We start with a 63-residue minibinder that lays its first helix along a mostly helical face of Ribonuclease 3 from Coxiellaceae, with its opening loop and second helix also reaching the surface.

Here is the target: MNKFDELMQNLKHQFNDVGLLQMALSHRSVGVNNNERLEFLGDSILGFVITLELYKRYPKAQEGELSQMRASVVNGNVLAQLSVNLGIDANLLVGASEHKRRAQLSILSDALEAVVGAIYLDAGLEKCRCCLLSWYSERIDDLSTLIPKKDAKSRLQEWSQARKLSLPIYEILTSGEAHAKIFTATCCIKGLFHRTEGIGTTRRQAEQTAAMRFLELVEKNE

And here is the starting binder: MRFSDREFRMLRRSAIRLIEVFQREFENGNISAYRIEELARELKEYGLDDLAEALRRWLRRNQ

Backbone model:
Amino acid sequence: MNKFDELMQNLKHQFNDVGLLQMALSHRSVGVNNNERLEFLGDSILGFVITLELYKRYPKAQEGELSQMRASVVNGNVLAQLSVNLGIDANLLVGASEHKRRAQLSILSDALEAVVGAIYLDAGLEKCRCCLLSWYSERIDDLSTLIPKKDAKSRLQEWSQARKLSLPIYEILTSGEAHAKIFTATCCIKGLFHRTEGIGTTRRQAEQTAAMRFLELVEKNE
Amino acid sequence: MRFSDREFRMLRRSAIRLIEVFQREFENGNISAYRIEELARELKEYGLDDLAEALRRWLRRNQ
């Protein structure tokens, strides 16, 4: 009978060496046999596994978008929430002087990372990947809303090329004071009647808005 | 065939950090040569062949 049976079921991993799990759950306040080294290992594994998964799931996402996605799921709040959801919080081993700090975000997030390190030492990288993806499943699925759909300029260019039309042309007008410039873009395609306008605080933003409005007109008439 | 330069840079940075941690843990006796080789295989599978080769060369020099 193992006191961690429910936790191991929640983690989706039955430890071969339960001592690894106990060490991962041990805050430094319990002594020298604590989770700090496992946390160090687990942090690196978690970062790599999540980055790789985002790459695989979102192959058209740009680096800035991938970085934003990773930040939204690899942060102290999310790691602490995962700890609670998995039952790590109820199984933490803390020293008597730290008992009232068990629910602290940093202690919970450190413990999650340490559990990842422990799973790695017990069963290797592929098991870590399977566990992490299981724990994260809903959060990673929700990230699809953070990927910008193909931007409007790119969509309009593809729309025009598919119909053997000329590429969209953008004319930019700037206005406003030097520290608060406003950009107005006019979008047209040679041979089409439509002309649309977009306003933005950057040239690119103005062009994207103009392209989006152009797409709305031409897609409506299809 | 490969990731874009910007996207690949993020993945490479994460992989380099992981490699550094694994190398330290190997030198400390906490992980085995088998685990280092396992990491090298994973890196190659995801297109980080140069890092995989460097890690394998490092392992040969440090066994």
């Amino acid at each position: 009978m193992n006191k961690f049976d429910e936790l191991m079921q929640n983690l989706k991993h039955q430890f071969n060496d339960v001592g690894l799990l106990q060490m991962a759950l041990s805050h430094r306040s319990v002594g020298v046999n604590n989770n700090e080294r496992l946390e160090f290992l687990g942090d690196s594994i978690l970062g790599f596994v999540i980055t790789l998964e985002l790459y695989k799931r979102y192959p058209k996402a740009q680096e800035g978008e991938l970085s934003q996605m990773r930040a939204s799921v690899v942060n102290g709040n999310v790691l602490a929430q995962l700890s609670v959801n998995l039952g790590i919080d109820a199984n933490l081993l803390v020293g008597a002087s730290e008992h009232k700090r068990r629910a602290q975000l940093s202690i919970l997030s450190d413990a999650l990372e340490a559990v990842v390190g422990a799973i790695y030492l017990d069963a290797g990288l592929e098991k870590c990947r399977c566990c992490l993806l299981s724990w994260y499943s809903e959060r990673i699925d929700d990230l699809s809303t953070l990927i910008p759909k193909k931007d409007a300029k790119s969509r309009l260019q593809e729309w025009s090329q598919a119909r053997k039309l000329s590429l969209p042309i953008y004319e930019i007008l700037t206005s406003g004071e030097a520290h608060a410039k406003i950009f107005t873009a006019t979008c047209c395609i040679k041979g089409l009647f439509h002309r649309t306008e977009g306003i933005g605080t950057t040239r690119r933003q103005a062009e994207q808005t103009a392209a989006m409005r152009f797409l709305e007109l031409v897609e409506k008439n299809e | 065939m490969r990731f874009s330069d910007r996207e690949f840079r993020m993945l490479r940075r994460s992989a380099i950090r992981l490699i550094e941690v694994f190398q330290r843990e190997f030198e400390n006796g906490n992980i085995s040569a088998y685990r280092i080789e396992e990491l090298a295989r994973e890196l190659k599978e995801y297109g980080l062949d140069d890092l995989a080769e460097a890690l394998r060369r490092w392992l040969r020099r440090n066994q």

Every structure here is predicted, and every binding outcome is computed from those structures rather than measured.

Along the first helix, the binder's L11, A15 and L18 gather around target F48. Toward one end, binder M10 rests near target L66 and S67. Toward the other, binder V21 and F22 meet target L41, and binder E25 pairs with target R37. Each mutant changes the binder alone, and is built from and compared with the running best.

We begin with E7F and R35W. The binder's E7, in the opening loop, lies against target Y55 and L66, with a backbone hydrogen bond to that tyrosine, while its R35, on the second helix, leans on target Y120. Following these mutations, the binder is predicted to bind more weakly. It has no reliable pose, so we can't tell which aromatic ring is responsible.

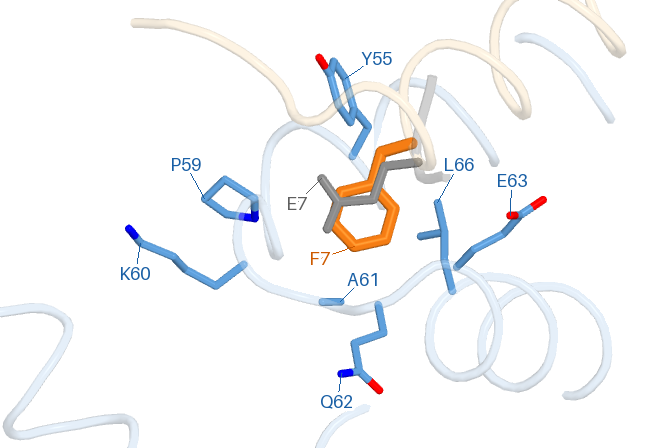
E7F near target Y55, E63 and L66, with the old side chain gray, the new one orange and the target's residues blue. Dashes in these pictures mark polar contacts in a single prediction; some don't hold up in repeat predictions, and the text doesn't count them.

Next come M10F and N30E. Binder M10 sits among target T51, E63, L66, S67 and R70, and binder N30, in a loop, grazes target R37 and L121. This mutant's engagement with the target likely intensifies, and it becomes the running best. Both new residues keep the old neighbors. A rigid ring may fill that site better than a flexible methionine, but we can't divide the credit between the mutations.

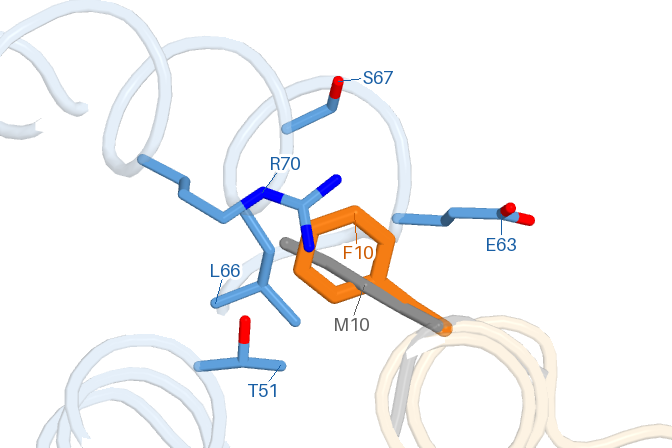
M10F among target T51, E63, L66, S67 and R70, with the old binder laid onto the new pose.

Now take R35D, which replaces the arginine resting on target Y120 with a short acid. It likely makes a far looser binder than the running best, and no convincing pose emerges. This stretch of the target carries D122 and E126, so charge repulsion is a plausible cause, perhaps along with lost reach.

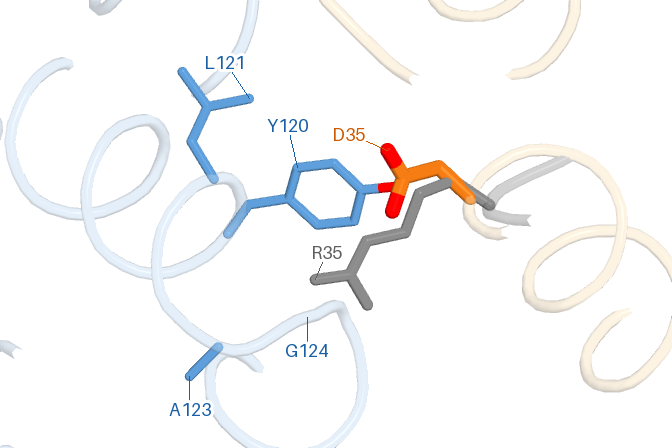
R35D beside target Y120, L121, A123 and G124.

R13E reverses a charge on the first helix, where the arginine forms a salt bridge with target E63. The change is predicted to be roughly neutral for binding, and we keep the arginine. The glutamate ends up near a like charge on target E63, apparently at little cost, perhaps because water screens the pair.

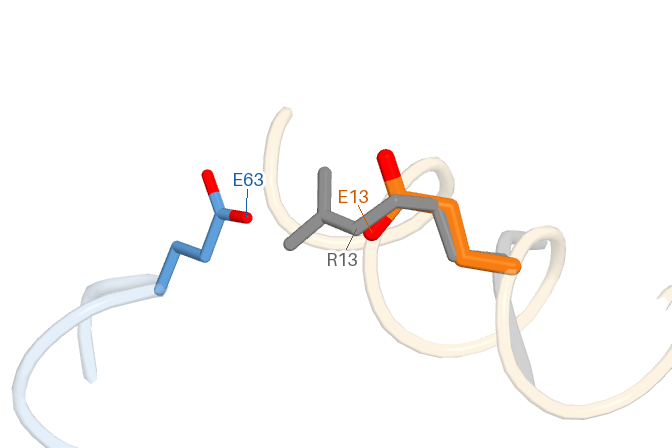
R13E next to target E63.

L18F enlarges a central residue that touches target S44, I45 and F48. Following this mutation, the binder is expected to bind more weakly. Yet the ring keeps those partners and reaches target L125, while binder S14 gains a hydrogen bond to target R70. The contacts don't explain the loss, though the ring may be too bulky to sit comfortably.

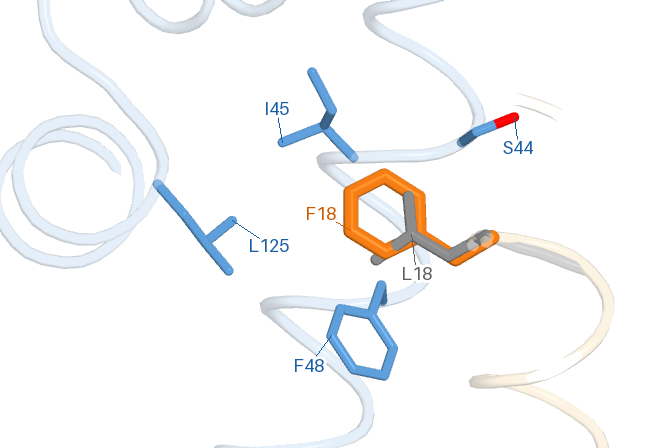
L18F among target S44, I45, F48 and L125.

Consider M1L with R13Y. Binder M1 has no lasting hold on the target, and binder R13 has its salt bridge to target E63. This mutant's engagement likely fades. Neither new side chain finds a steady partner, and binder R6 also leaves target E63. Since R13E is tolerated, the missing salt bridge alone seems an unlikely explanation.

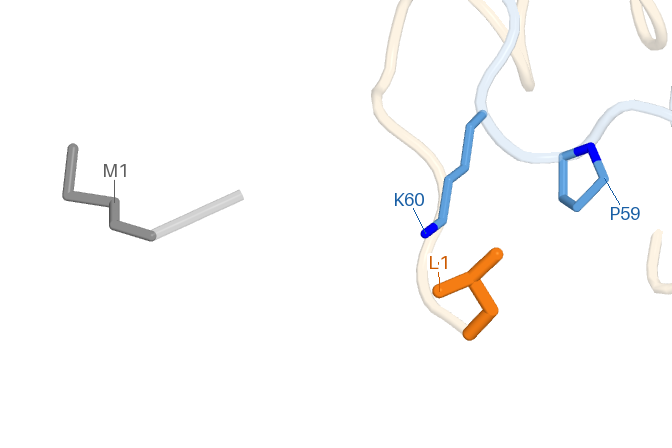
M1L near target P59 and K60, with the old binder laid onto the new pose.

L11F and Y46L change two residues that share target L52. The leucine also touches target Y55, and the tyrosine hydrogen-bonds to target R129. Together they likely make a much looser binder than the running best. With no dependable pose to inspect, we can only suspect that moving a ring from one helix to the other upsets the packing here.

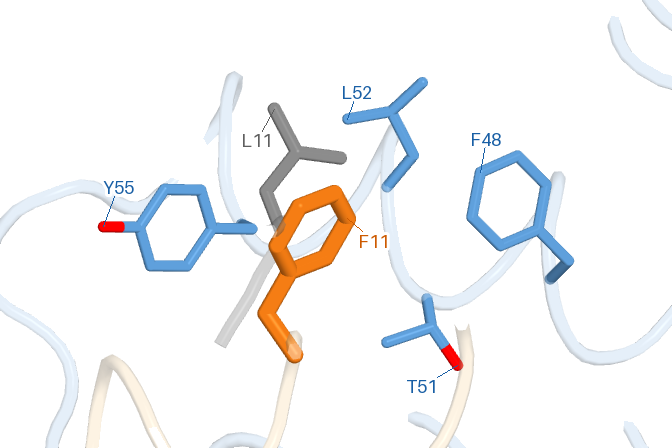
L11F beside target F48, T51, L52 and Y55.

We turn to F10Y and S14T. Binder F10 contacts target T51, E63, L66, S67 and R70, and binder S14 also touches that threonine. The change hurts predicted binding. The tyrosine hydrogen-bonds to target R70 but leaves target L66, while the new threonine meets target F48 instead of T51. The added hydroxyl may draw the ring out of a better position, although either mutation could be responsible.

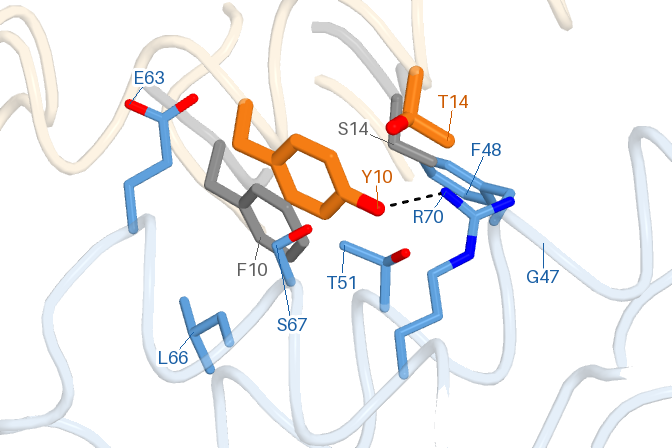
F10Y and S14T with target F48, T51, L66 and R70 among their neighbors.

Another mutant pairs F10Y, in that same site, with E7I. In the running best, binder E7 lies against target Y55, Q62 and L66 and hydrogen-bonds to the backbone of target E63. Following these mutations, modelled binding is weaker. The isoleucine touches target Y55, A61 and L66 without that hydrogen bond, and the tyrosine loses target R70. Both F10Y mutants fall behind, which casts suspicion on the hydroxyl without isolating it.

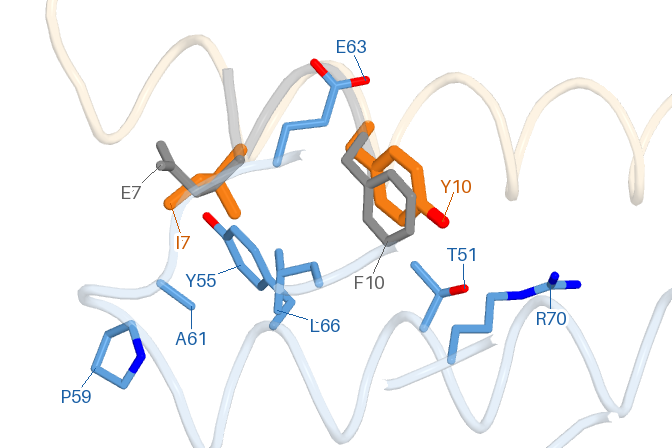
F10Y and E7I near target T51, Y55, A61, E63, L66 and R70.

What about R6E with L11I? Binder R6 rests on target E63, and binder L11 on target L52 and Y55. Engagement likely remains steady, and the running best stands. The glutamate only brushes target Q62 and E63, while the isoleucine keeps the leucine's partners. That suggests the arginine is dispensable and a similar hydrophobic side chain can serve at position 11.

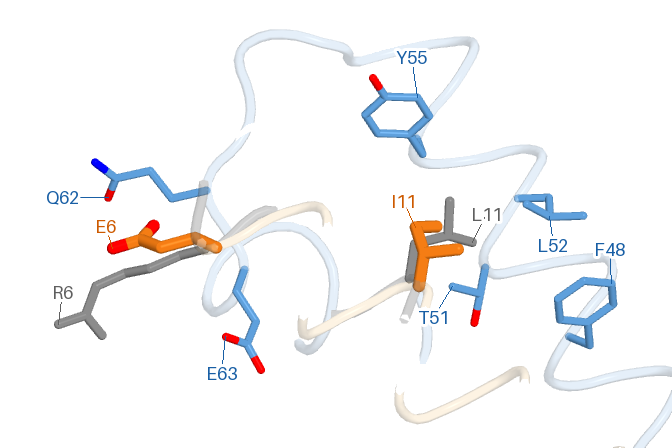
L11I and R6E with target F48, T51, L52, Y55, Q62 and E63.

L11F now returns alongside E42D. The leucine meets target L52 and Y55, and binder E42 touches target L125 near the like charge of target E126. The pair likely makes the binder neither tighter nor looser, so neither mutation is kept. The ring adds target F48, and the shorter acid keeps target L125 while clearing the nearby charge. Phenylalanine can evidently fit, which points to Y46L, or the combination, as the trouble earlier.

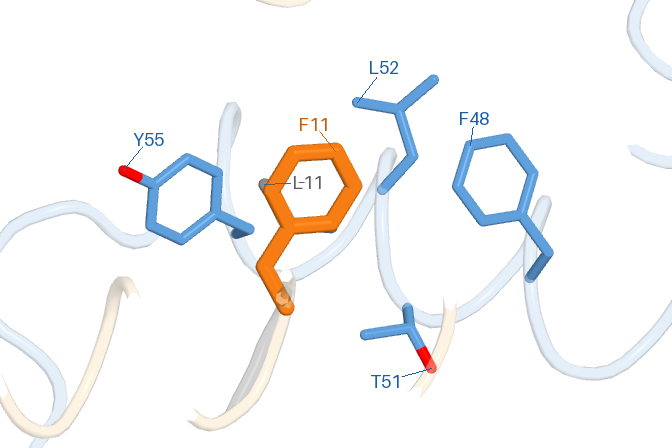
L11F facing target F48, T51, L52 and Y55.

Then we have L11M and F22R. Binder L11 again starts on target L52 and Y55, while binder F22 covers target L41, I45 and Y120. This change is predicted to hurt binding badly, leaving no trustworthy pose. Position 11 has accepted other hydrophobic residues, so the likelier culprit is a charged arginine facing a greasy patch.

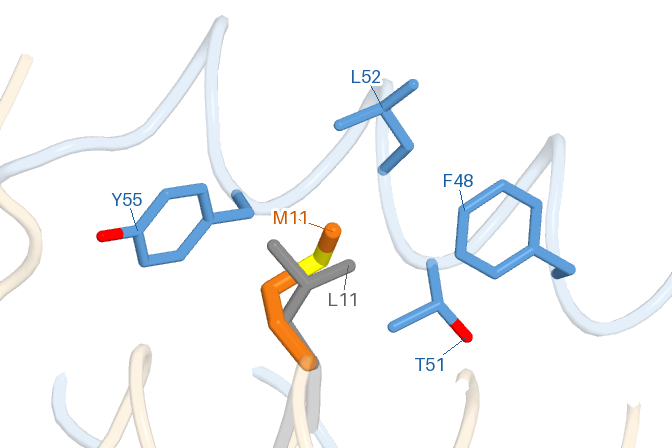
L11M near target F48, T51, L52 and Y55, with the mutant laid onto the earlier design's pose.

L18A and R35E alter the leucine that meets target S44, I45 and F48 and the arginine on target Y120. Following these mutations, the binder is predicted to bind far more weakly, and its placement is uncertain. Alanine probably leaves a gap in the central packing, and glutamate brings the same charge as R35D. Either could be enough.

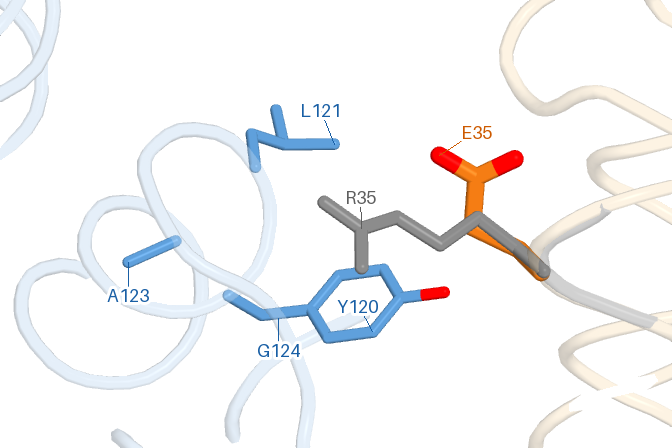
R35E near target Y120, L121, A123 and G124, with the mutant laid onto the earlier design's pose.

N28Y takes us to the end of the first helix, where the asparagine just skims target R37. This mutant's engagement likely intensifies, and we carry it forward. The tyrosine now lies against that arginine, and binder E7 picks up packing with target E63. An aromatic face suits arginine's flat, charged group, which may explain the gain.

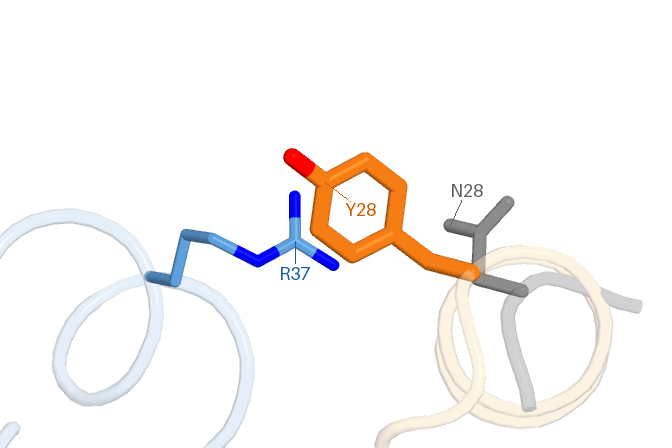
N28Y beside target R37.

On that background come R35Q and L48M. Binder R35 leans on target Y120, and binder L48, in a loop, makes no consistent contact. The pair likely makes a tighter binder and becomes the running best. Glutamine keeps target Y120, and methionine lightly touches target F48. The contacts don't show which mutation helps, but position 35 apparently needs no positive charge.

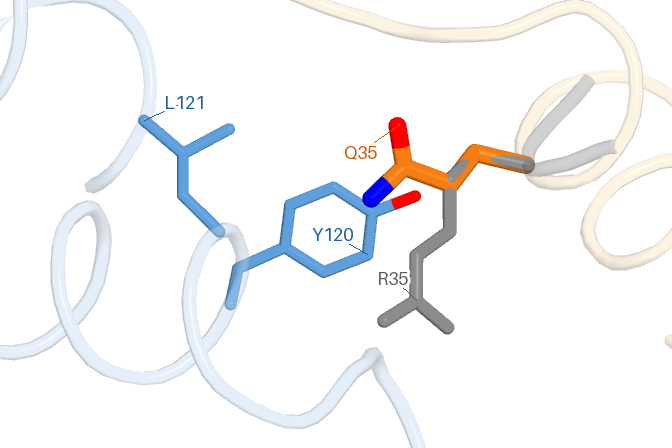
R35Q beside target Y120 and L121, with the old binder laid onto the new pose.

Now F22L trims the ring covering target L41, I45 and Y120, while Q35R restores arginine where glutamine touches that same tyrosine. The change helps predicted binding, and both mutations are kept. The leucine retains only target Y120, and the arginine touches target Y120 and G124. Elsewhere, binder R17 gains target S44 and binder E42 gains target F48, while binder E7 lets go of target Q62, E63 and L66. A smaller residue at 22 may let the helices settle differently, though neither mutation is tested alone.

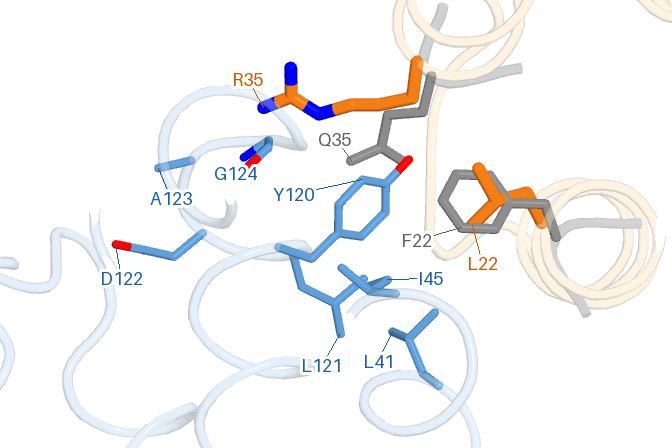
Q35R and F22L with target L41, I45 and the stretch from Y120 to G124.

That mutant is the best design overall, predicted to bind far better than the start and with a confidently modelled interface. It carries M10F, F22L, N28Y, N30E and L48M, with position 35 back at arginine.

Here is its sequence: MRFSDREFRFLRRSAIRLIEVLQREFEYGEISAYRIEELARELKEYGMDDLAEALRRWLRRNQ

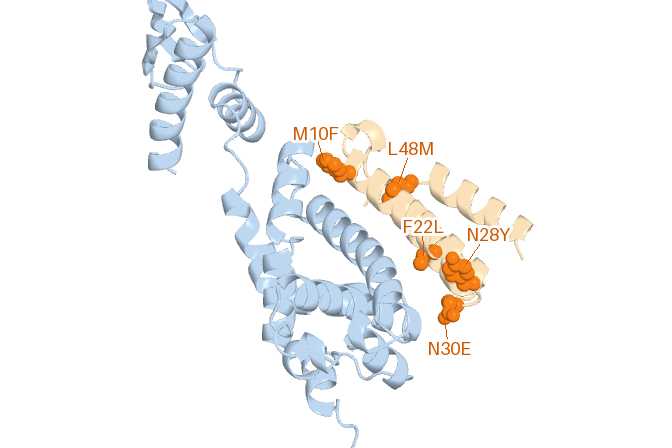
The whole final complex, with the target pale blue, the binder pale orange and the side chains that differ from the start as orange spheres.

So what does this target want? The predictions favor a hydrophobic stripe on the binder's first helix. Binder L11, A15 and L18 surround target F48, with leucine preferred at 18 and some freedom of shape at 11. Binder F10 sits against target E63 and S67, and binder V21 and L22 extend the stripe toward target L41 and Y120. Around target R37, the favored design offers an aromatic ring at 28 and acids at 25 and 30. From the second helix, it offers a long neutral or positive side chain at 35 for target Y120, and a tyrosine at 46 for target L52 and K56.

The predictions argue most directly against an acid at binder position 35 and a phenylalanine at 18. From paired mutations, and so with less certainty, they also discourage tyrosine at 10, alanine at 18, arginine at 22 and leucine at 46.